The target is an antibiotic biosynthesis monooxygenase from Rhodospirillales, or possibly one domain of it. The site is a largely helical surface, with adjoining loops, where charged and nonpolar side chains lie close together.

Target sequence: MSHRAIVFRAECKPEFRADFIARAQRHAAVVRSEPGCIRCDVLVPVEDGNVIFLYELFDDEAALKAHSEMPYMPGWREDIAPMVITRDATFTIVTND

The binder is an antibody Fv, with residues numbered sequentially along each chain.

Starting design: VH: QVQLVQSGAEVKKPGASVKVSCKAFGYTFTVYLIHWVRQAPGQGLEWVGWIYPHIGLANYAQKFQGRVTMTRDTSISTAYMELSRLRSDDTAVYYCARFDSYDLAFDIWGQGTMVTVSS VL: DIQMTQSPSSVSASVGDRVTIACRASESVLDFLNWYQQRPGKAPQLLIYAANKLHSGVPSRFSGSGSGTDFTLTINSLQPEDFATYYCQQGYSKYATFGGGTKLEIK

Modelled complex:
């Protein structure tokens, strides 16, 4: 079974960049407690900027589905909404596992 | 109102198994994680694991991996923790606790179930 | 696992005193630190979440501070009902862990 990853991209409002990173770190900690989560990283660009990424890696499609249903997902979406200009989640299949 | 009610005290011999129940009242059982935490007599709190009732997904503390199983019956709003191959140092009060997804903390606790393991 | 160390293990104080309890994590837990109160013979109850936020219904004499590895719980103007054991708990890693507890005794 192929691993599944979410590449999440958020363009933060400048005044909320630090708040978004802090909130994302809280979210990532809870996501890592999921049995099917391999890793969950909050990534900042090497060069300064307001685009922040999360890399979320799961065992398989079932683990990803379970993640999407966790009770803390609505709160995450609701909390970050006022912090971002745009957001995008790309769902991917890992080709080299 | 909102509460978790646990099954009664158990006395077991070494090598046996115990299954503790935790029934939820006053809220939608399936949308909150249930954690299990134990406390040996005169000792501190020790986390055992959690179950998400909606899908039955569980995560166990490494110490209990292979000996603990967490299940639920959503039709009666009840979570279960089963601990096998009991030892005397498993003697403890076992608590269930609701995880609040807004506070990211345990906001409602059951009354506790004493499990005594003795020969 | 992240080890949580509480100090002191016990403290005696009088009604009206200020009491401070420390909790140290073996590695950073950011602000994912909760405090619970356990009265004798009772289940624990949530006091503080996210290091410094009061749970609903908790008296304002309780406060939390800290981030990273070092945290404190402060009780201003100690009351008789505050006789209890206090536990910190980290929610940062895959495996939650509690501190060893601090027993608060009223003189």
């Amino acid at each position: 079974m192929s691993h599944r990853a979410i590449v999440f991209r958020a363009e933060c409002k400048p005044e909320f960049r630090a708040d978004f990173i802090a909130r994302a770190q809280r979210h990532a900690a809870v996501v890592r407690s999921e049995p099917g989560c391999i890793r969950c990283d909050v990534l900042v660009p090497v060069e300064d900027g307001n685009v922040i990424f999360l890399y979320e890696l799961f065992d398989d499609e079932a683990a990803l589905k379970a993640h999407s249903e966790m009770p803390y997902m609505p709160g995450w979406r609701e909390d970050i909404a006022p912090m971002v200009i745009t957001r995008d989640a790309t769902f991917t299949i890992v080709t080299n596992d | 109102q909102v509460q978790l009610v646990q099954s009664g005290a158990e006395v077991k011999k070494p090598g046996a198994s115990v299954k503790v129940s935790c029934k939820a009242f006053g809220y939608t059982f399936t949308v909150y994680l249930i954690h299990w935490v134990r406390q040996a007599p005169g000792q501190g709190l020790e986390w055992v694991g959690w179950i998400y009732p909606h899908i039955g997904l569980a995560n166990y503390a490494q110490k209990f991996q292979g000996r603990v199983t967490m299940t639920r019956d959503t039709s009666i709003s009840t979570a279960y923790m089963e601990l096998s191959r009991l030892r005397s140092d498993d003697t403890a009060v076992y608590y269930c606790a609701r995880f609040d997804s807004y506070d990211l903390a345990f906001d409602i606790w059951g009354q506790g179930t004493m499990v005594t393991v003795s020969s | 696992d992240i080890q949580m160390t509480q100090s002191p293990s016990s403290v005696s104080a009088s009604v009206g005193d200020r009491v401070t309890i420390a909790c140290r994590a073996s590695e950073s837990v950011l602000d994912f630190l909760n405090w619970y109160q356990q009265r004798p013979g009772k289940a624990p109850q949530l006091l503080i979440y996210a290091a410094n936020k009061l749970h609903s219904g908790v008296p304002s004499r309780f406060s939390g501070s800290g981030s990273g590895t070092d945290f404190t719980l402060t009780i201003n103007s100690l009351q008789p009902e505050d006789f209890a054991t206090y536990y910190c708990q980290q929610g940062y890693s895959k495996y939650a862990t509690f501190g060893g507890g601090t027993k608060l005794e009223i003189k």

Binder residues are marked heavy or light, and the residues they touch belong to the target. At the start, heavy CDR-H2 lies against the target's Pro35, Met70 and Pro71, while the light chain follows the helix from Gln25 to Ser33. All structures and binding changes here are computed, not measured. Each round tests a variant against the best design so far, the incumbent.

Round 1 combines heavy L104Q with light Y92M. Heavy Leu104 in CDR-H3 rests on Arg26 and Val30, and light Tyr92 in CDR-L3 on Ala29. How does the variant's predicted binding compare with the incumbent's?

Result: It is predicted to bind far more weakly, and it cannot be placed reliably on the target. A polar amide may suit Val30 poorly, but the effects of the two substitutions cannot be separated.

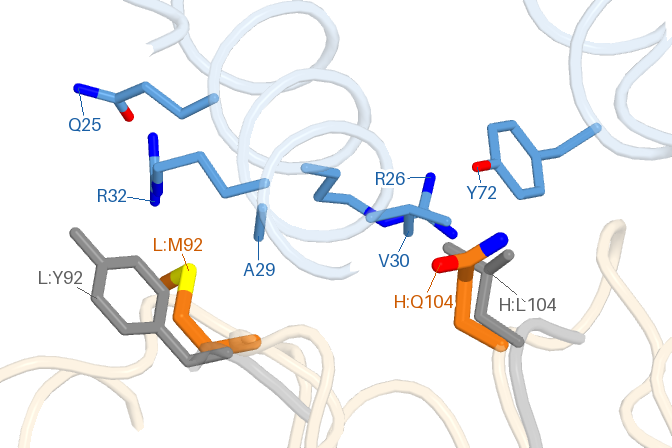
Heavy L104Q and light Y92M are laid onto the earlier pose near Arg26, Ala29, Val30 and Arg32, with old side chains gray, new ones orange and target residues blue. These views use one predicted model apiece and draw its polar contacts as dashes; the discussion ignores those that don't recur across predictions.

Round 2 is light F32I, in CDR-L1, where the phenylalanine lies against Gln25, Arg26 and Ala29. Would swapping the incumbent for this variant improve modelled binding?

Result: No, it is predicted to be a lateral change, and the incumbent stays. Isoleucine only grazes those residues. New contacts elsewhere may compensate: the heavy Asp103 backbone hydrogen-bonds to Arg26, and light Lys94 reaches Arg32 and the Glu34 backbone.

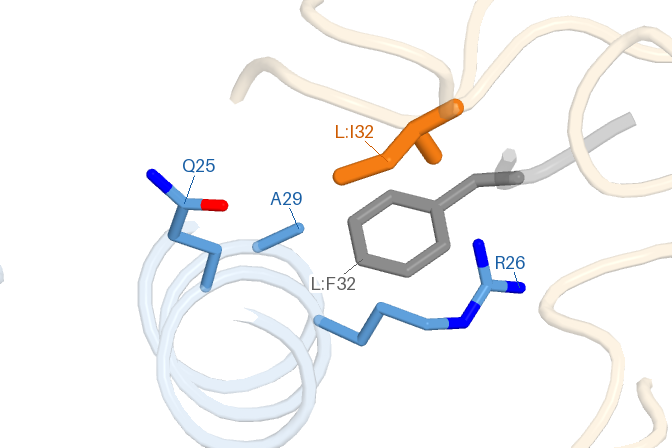
Light F32I is shown with target Gln25, Arg26 and Ala29.

Round 3 makes heavy V31S, at a CDR-H1 valine that just brushes Pro71. Which ranks higher in predicted binding, variant or incumbent?

Result: The variant appears stronger in the model and becomes the incumbent. Serine has equally little contact with Pro71, so the contacts do not explain the gain.

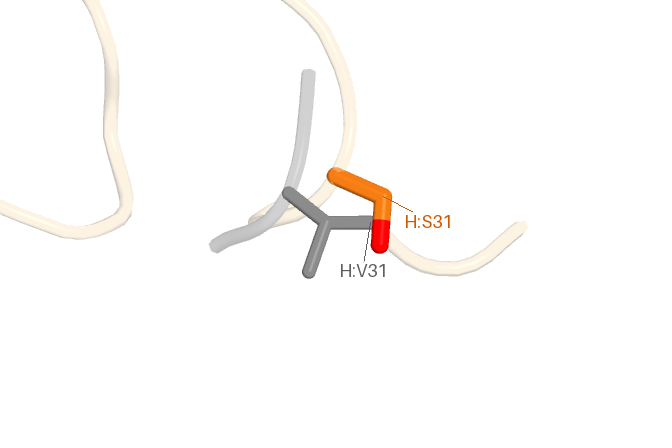
Heavy V31S is shown with no target residue close enough to draw.

Round 4 is heavy Y102H, in CDR-H3. The tyrosine sits against Gly75 and hydrogen-bonds to Glu78. If this substitution were made, would predicted binding suffer?

Result: No, it is predicted to improve greatly, and heavy Y102H is carried forward. Histidine contacts Gly75, Glu78 and Asp79, hydrogen-bonding to both acids. Elsewhere, heavy Leu33 meets Tyr72, heavy Tyr52 settles against Glu69, and the heavy Ser101 backbone bonds to Arg23. A compact ring with nitrogen donors plausibly suits this acidic patch better than tyrosine does.

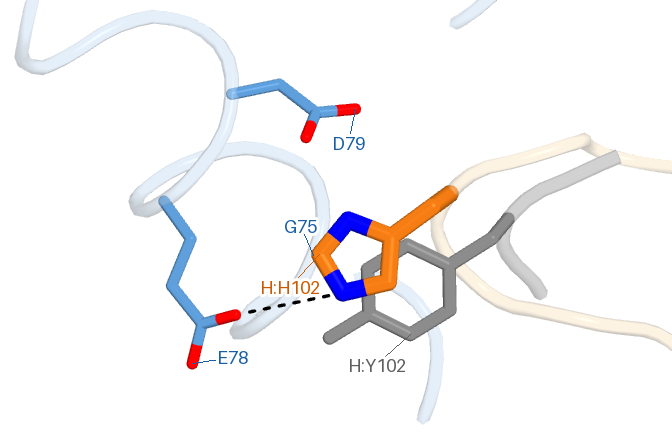
Heavy Y102H appears beside target Gly75, Glu78 and Asp79.

Round 5 brings light G91Q to CDR-L3, where the glycine scarcely reaches Ala29. Might this variant be expected to bind more poorly?

Result: Yes, much poorer binding is expected. Glutamine makes no firmer contact with Ala29, and the contacts offer no explanation. The loop may need glycine's small size or backbone freedom.

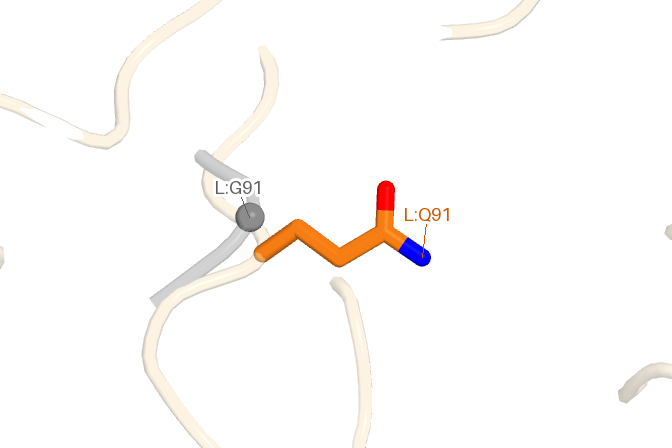
Light G91Q is shown without target residues, none being near enough.

Round 6 is light K94R, at a CDR-L3 lysine that leans on Ser33. How does the variant bind in the model, compared with the incumbent?

Result: It is predicted to bind about as well, so lysine stays. Arginine keeps the Ser33 contact and adds a hydrogen bond to the Arg32 backbone, which perhaps only repays the cost of displacing water.

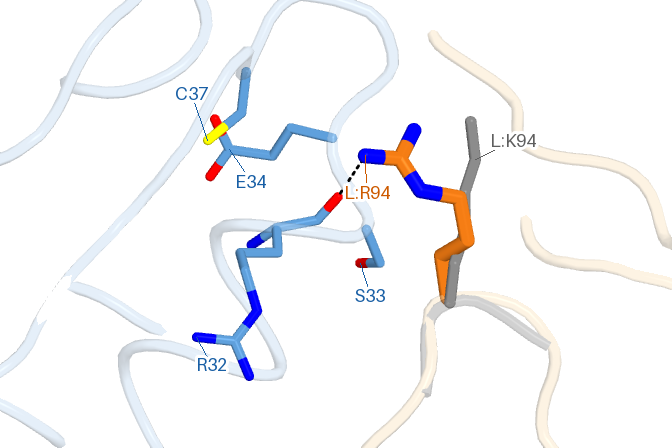
Light K94R is drawn with target Arg32, Ser33, Glu34 and Cys37.

Round 7 tries light F32L. In the current incumbent, the phenylalanine covers Arg26, Ala29 and Val30. Would adopting the variant improve predicted binding?

Result: No, the prediction is a large setback. Leucine holds only Arg26. Heavy Leu33, Tyr52 and Phe99 lose packing against Tyr72, Glu69 and Val30 respectively, although heavy Asn59 and light Tyr92 gain contacts. Isoleucine was tolerated in round 2, so losing the ring cannot be the whole reason; side-chain shape or the changed incumbent may matter.

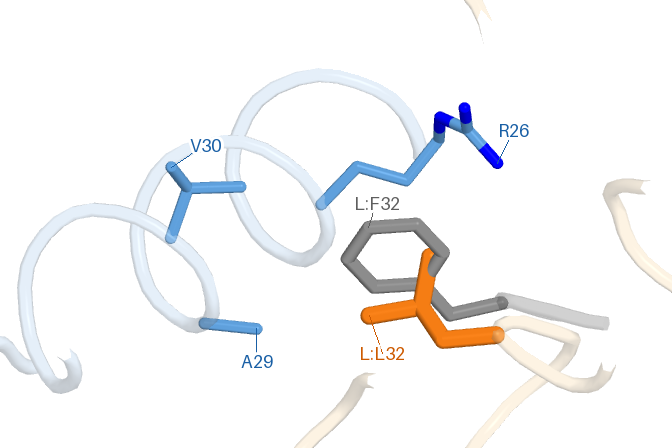
Light F32L is shown with target Arg26, Ala29 and Val30.

Round 8 makes heavy L57N in CDR-H2, where leucine touches Pro35 and Met70. Which is predicted to bind more strongly, variant or incumbent?

Result: Neither; they look equivalent in the model, and leucine is retained. Asparagine keeps just a faint contact with Met70, suggesting that the packing here contributes little.

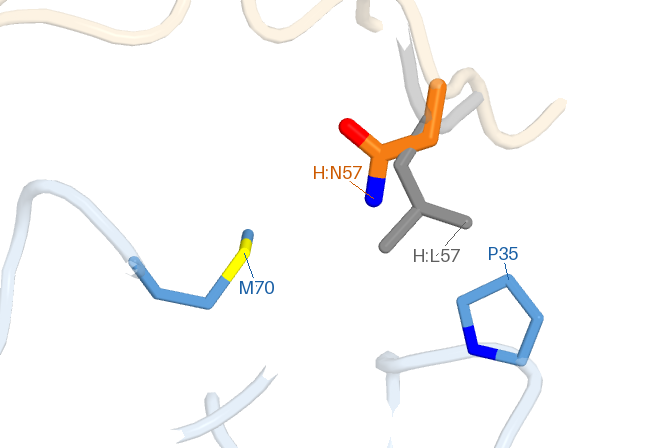
Heavy L57N appears with target Pro35 and Met70.

Round 9 pairs heavy F99Y with light D31S. Heavy Phe99 in CDR-H3 rests on Val30, while light Asp31 in CDR-L1 lies against Arg26 and forms a salt bridge with it. If both were substituted, would modelled binding suffer?

Result: Yes, it is predicted to suffer badly. Tyrosine hardly reaches Val30, and serine has no stable target contact. Despite some new packing elsewhere, heavy Leu33 leaves Tyr72, and the CDR-H3 hydrogen bonds to Arg23 and Glu78 disappear. The lost charge pair, a hydroxyl in a nonpolar spot, or both could be responsible.

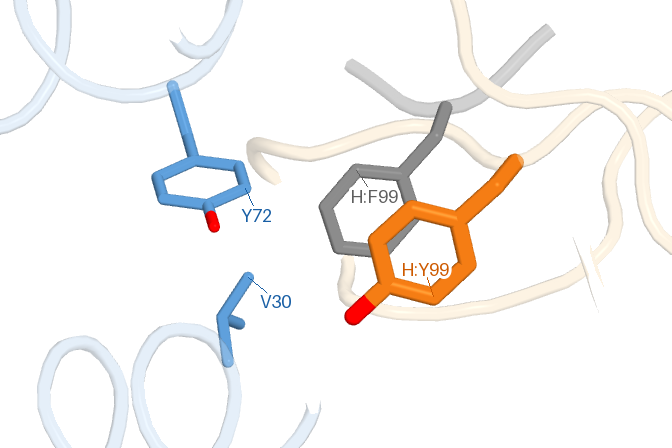
Heavy F99Y is drawn with target Val30 and Tyr72.

Round 10 is light D31Q alone, replacing the aspartate that pairs with Arg26. Should poorer binding be expected?

Result: Yes, far poorer binding is predicted. Glutamine finds no lasting contact, and a new hydrogen bond from light Tyr92 to Arg32 does not make up for it. This single substitution suggests that the salt bridge matters and that a neutral amide cannot stand in for the acid.

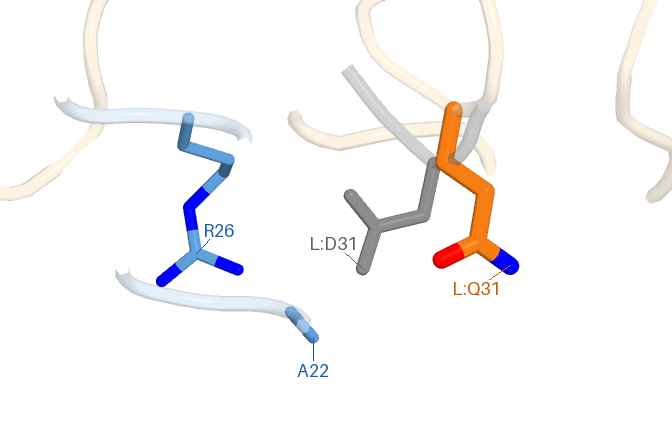
Light D31Q is shown near target Ala22 and Arg26.

Round 11 makes heavy Y52I. This CDR-H2 tyrosine hydrogen-bonds to the Glu69 backbone and lies across Glu69, Met70 and Pro71. How does the variant's computed binding compare with the incumbent's?

Result: It is predicted to bind much more weakly, with no dependable bound arrangement. Isoleucine has neither the broad ring nor the hydroxyl, which probably anchor this part of the interface.

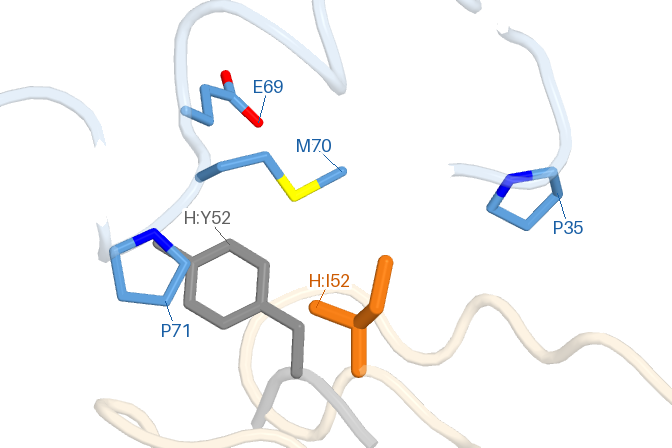
Heavy Y52I appears with target Pro35, Glu69, Met70 and Pro71.

Round 12 tests heavy L33W/S101V. Heavy Leu33 in CDR-H1 contacts Pro71 and Tyr72; heavy Ser101 in CDR-H3 touches Tyr72 and hydrogen-bonds through its backbone to Arg23. Would switching to this variant improve predicted binding?

Result: No, a major setback is predicted, and the model settles on no convincing pose. Tryptophan may be too bulky, or the branched valine may disturb its loop, but neither is tested alone.

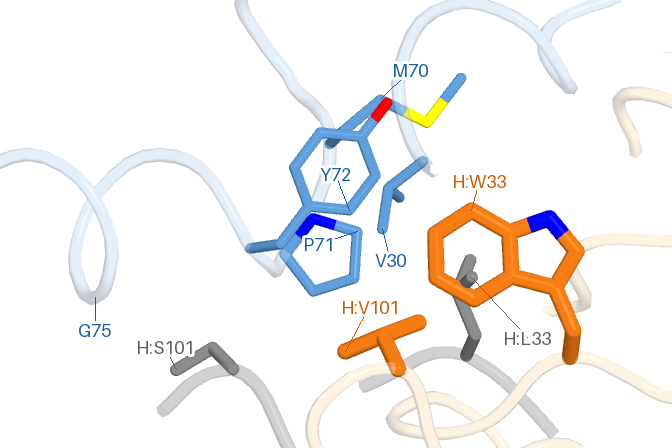
Heavy L33W/S101V is drawn with target Val30, Met70, Pro71, Tyr72 and Gly75.

Round 13 is heavy Y52I/H102Y. Heavy Tyr52 spans Glu69 to Pro71, and heavy His102 engages Gly75, Glu78 and Asp79. Does the variant or the incumbent rank as the stronger predicted binder?

Result: The incumbent is predicted to bind far more strongly, and the variant's placement is uncertain. This agrees with rounds 4 and 11, which separately favor histidine at heavy 102 and tyrosine at heavy 52.

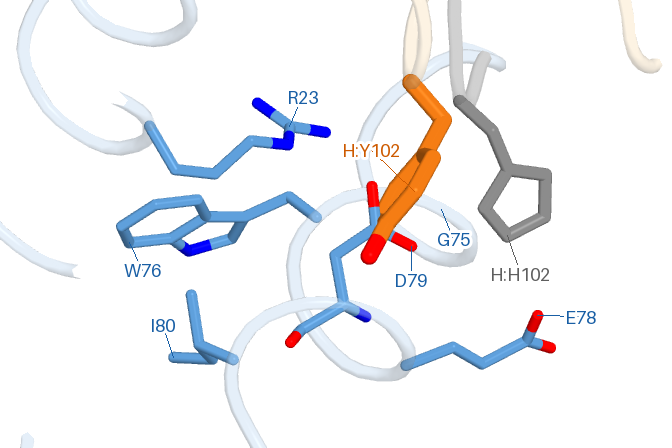
Heavy H102Y is laid onto the earlier pose near target Arg23, Gly75, Glu78 and Asp79.

Round 14 combines heavy S101H with light Y92E. Heavy Ser101 contacts Tyr72 and, through its backbone, Arg23, while light Tyr92 now only skims Ala29 and Arg32. If these substitutions were made, would predicted binding suffer?

Result: No, binding is predicted to improve, and both enter the incumbent. Histidine lies against Pro71 and Tyr72 and hydrogen-bonds to the Pro71 backbone, while glutamate forms a salt bridge with Arg32. The Arg23 bond is gone, as is the packing of heavy Tyr52 on Glu69. Either the fuller fit around Pro71 or the new charge pair could account for the gain, so the credit belongs to the combination.

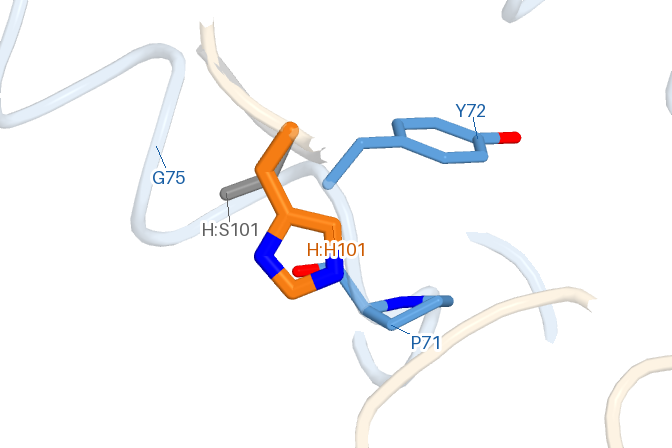
Heavy S101H is shown with target Pro71, Tyr72 and Gly75.

Round 15 tries light G91E, at the glycine in marginal contact with Ala29. Might the variant be expected to bind more poorly?

Result: Yes, far poorer binding is expected. Glutamate likewise only grazes Ala29. New contacts appear with Gln25, Arg32 and Glu34, but heavy Leu33 loses Tyr72, heavy His101 its bond to Pro71, and heavy His102 its contact with Gly75. Since glutamine also fares badly, added bulk or lost flexibility seems a likelier cause than charge.

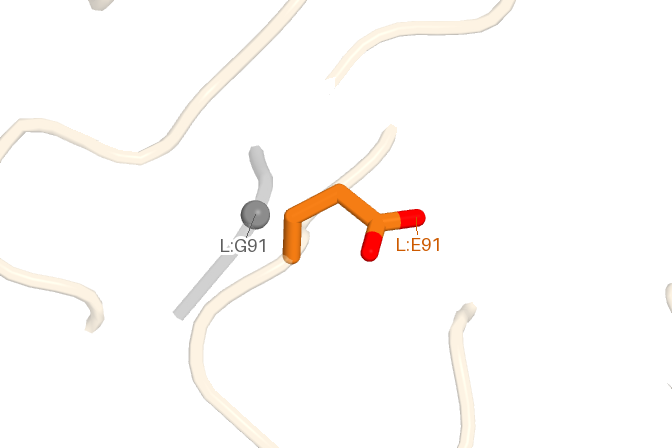
Light G91E is shown with no target residue in drawing range.

Round 16 makes heavy L104V, at the leucine resting on Arg26 and Val30. How does this variant compare with the incumbent in modelled binding?

Result: It is predicted to bind much more weakly, even though valine touches the same residues. The heavy-chain contacts lost in round 15 vanish here too, while others form with Gln25, Glu34 and Pro35. The shorter side chain may keep its partners only by shifting the whole binder.

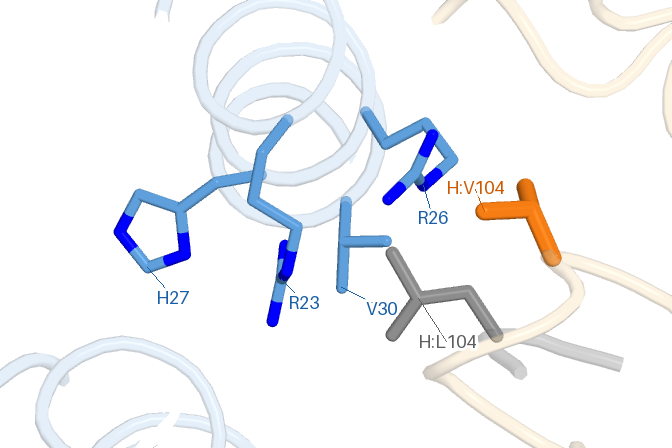
Heavy L104V appears with target Arg23, Arg26, His27 and Val30.

Round 17 is heavy L57V, where leucine contacts Pro35 and Met70. Would exchanging the incumbent for this variant improve predicted binding?

Result: No, the model sees a lateral change, and the incumbent stays. Valine keeps Pro35 and lets go of Met70, again suggesting a tolerant position.

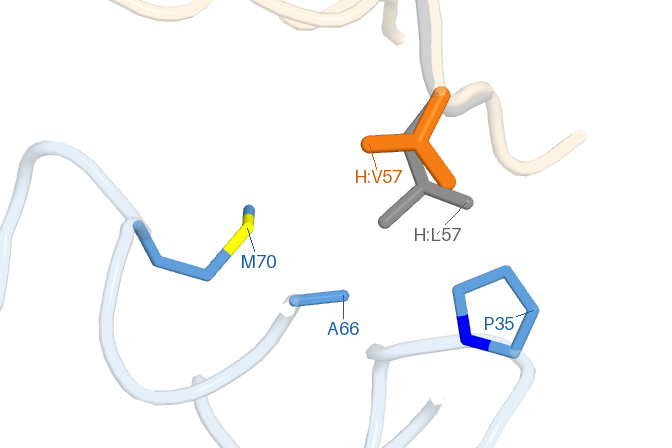
Heavy L57V is drawn with target Pro35, Ala66 and Met70.

The best design overall is the round 14 variant, carrying heavy V31S/S101H/Y102H and light Y92E. It is predicted to bind far better than the start, and its interface is modelled with confidence.

Final design: VH: QVQLVQSGAEVKKPGASVKVSCKAFGYTFTSYLIHWVRQAPGQGLEWVGWIYPHIGLANYAQKFQGRVTMTRDTSISTAYMELSRLRSDDTAVYYCARFDHHDLAFDIWGQGTMVTVSS VL: DIQMTQSPSSVSASVGDRVTIACRASESVLDFLNWYQQRPGKAPQLLIYAANKLHSGVPSRFSGSGSGTDFTLTINSLQPEDFATYYCQQGESKYATFGGGTKLEIK

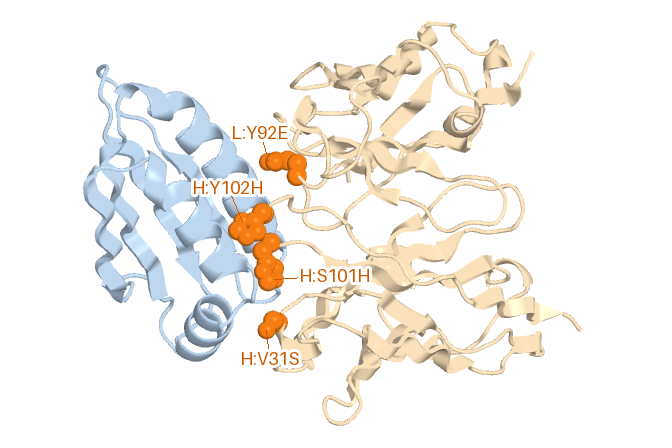
The whole final complex is shown with the target pale blue, the binder pale orange and the side chains that differ from the start as orange spheres.

For this target, the predictions favor a binder that complements the charged helices and fits closely over the nonpolar surface between them. They favor aspartate at light 31 facing Arg26, and histidine at heavy 102 facing Glu78 and Asp79. Glutamate at light 92 for Arg32 and histidine at heavy 101 for Pro71 and Tyr72 are supported as a pair. Serine is preferred to valine at heavy 31, for no evident contact reason.

For packing, the predictions favor tyrosine at heavy 52 over Met70 and Pro71, and leucine at heavy 104 against Arg26 and Val30. Phenylalanine is the safer choice at light 32, although isoleucine matches it in the starting design. Heavy Leu33 and Phe99 are sensible to keep, though each is altered only alongside another substitution. Heavy 57 accepts leucine, valine or asparagine, and light 94 takes lysine or arginine. The predictions argue against replacing light Gly91 with a long side chain, neutralizing light Asp31, shortening heavy Leu104, putting leucine at light 32 or giving up the ring of heavy Tyr52.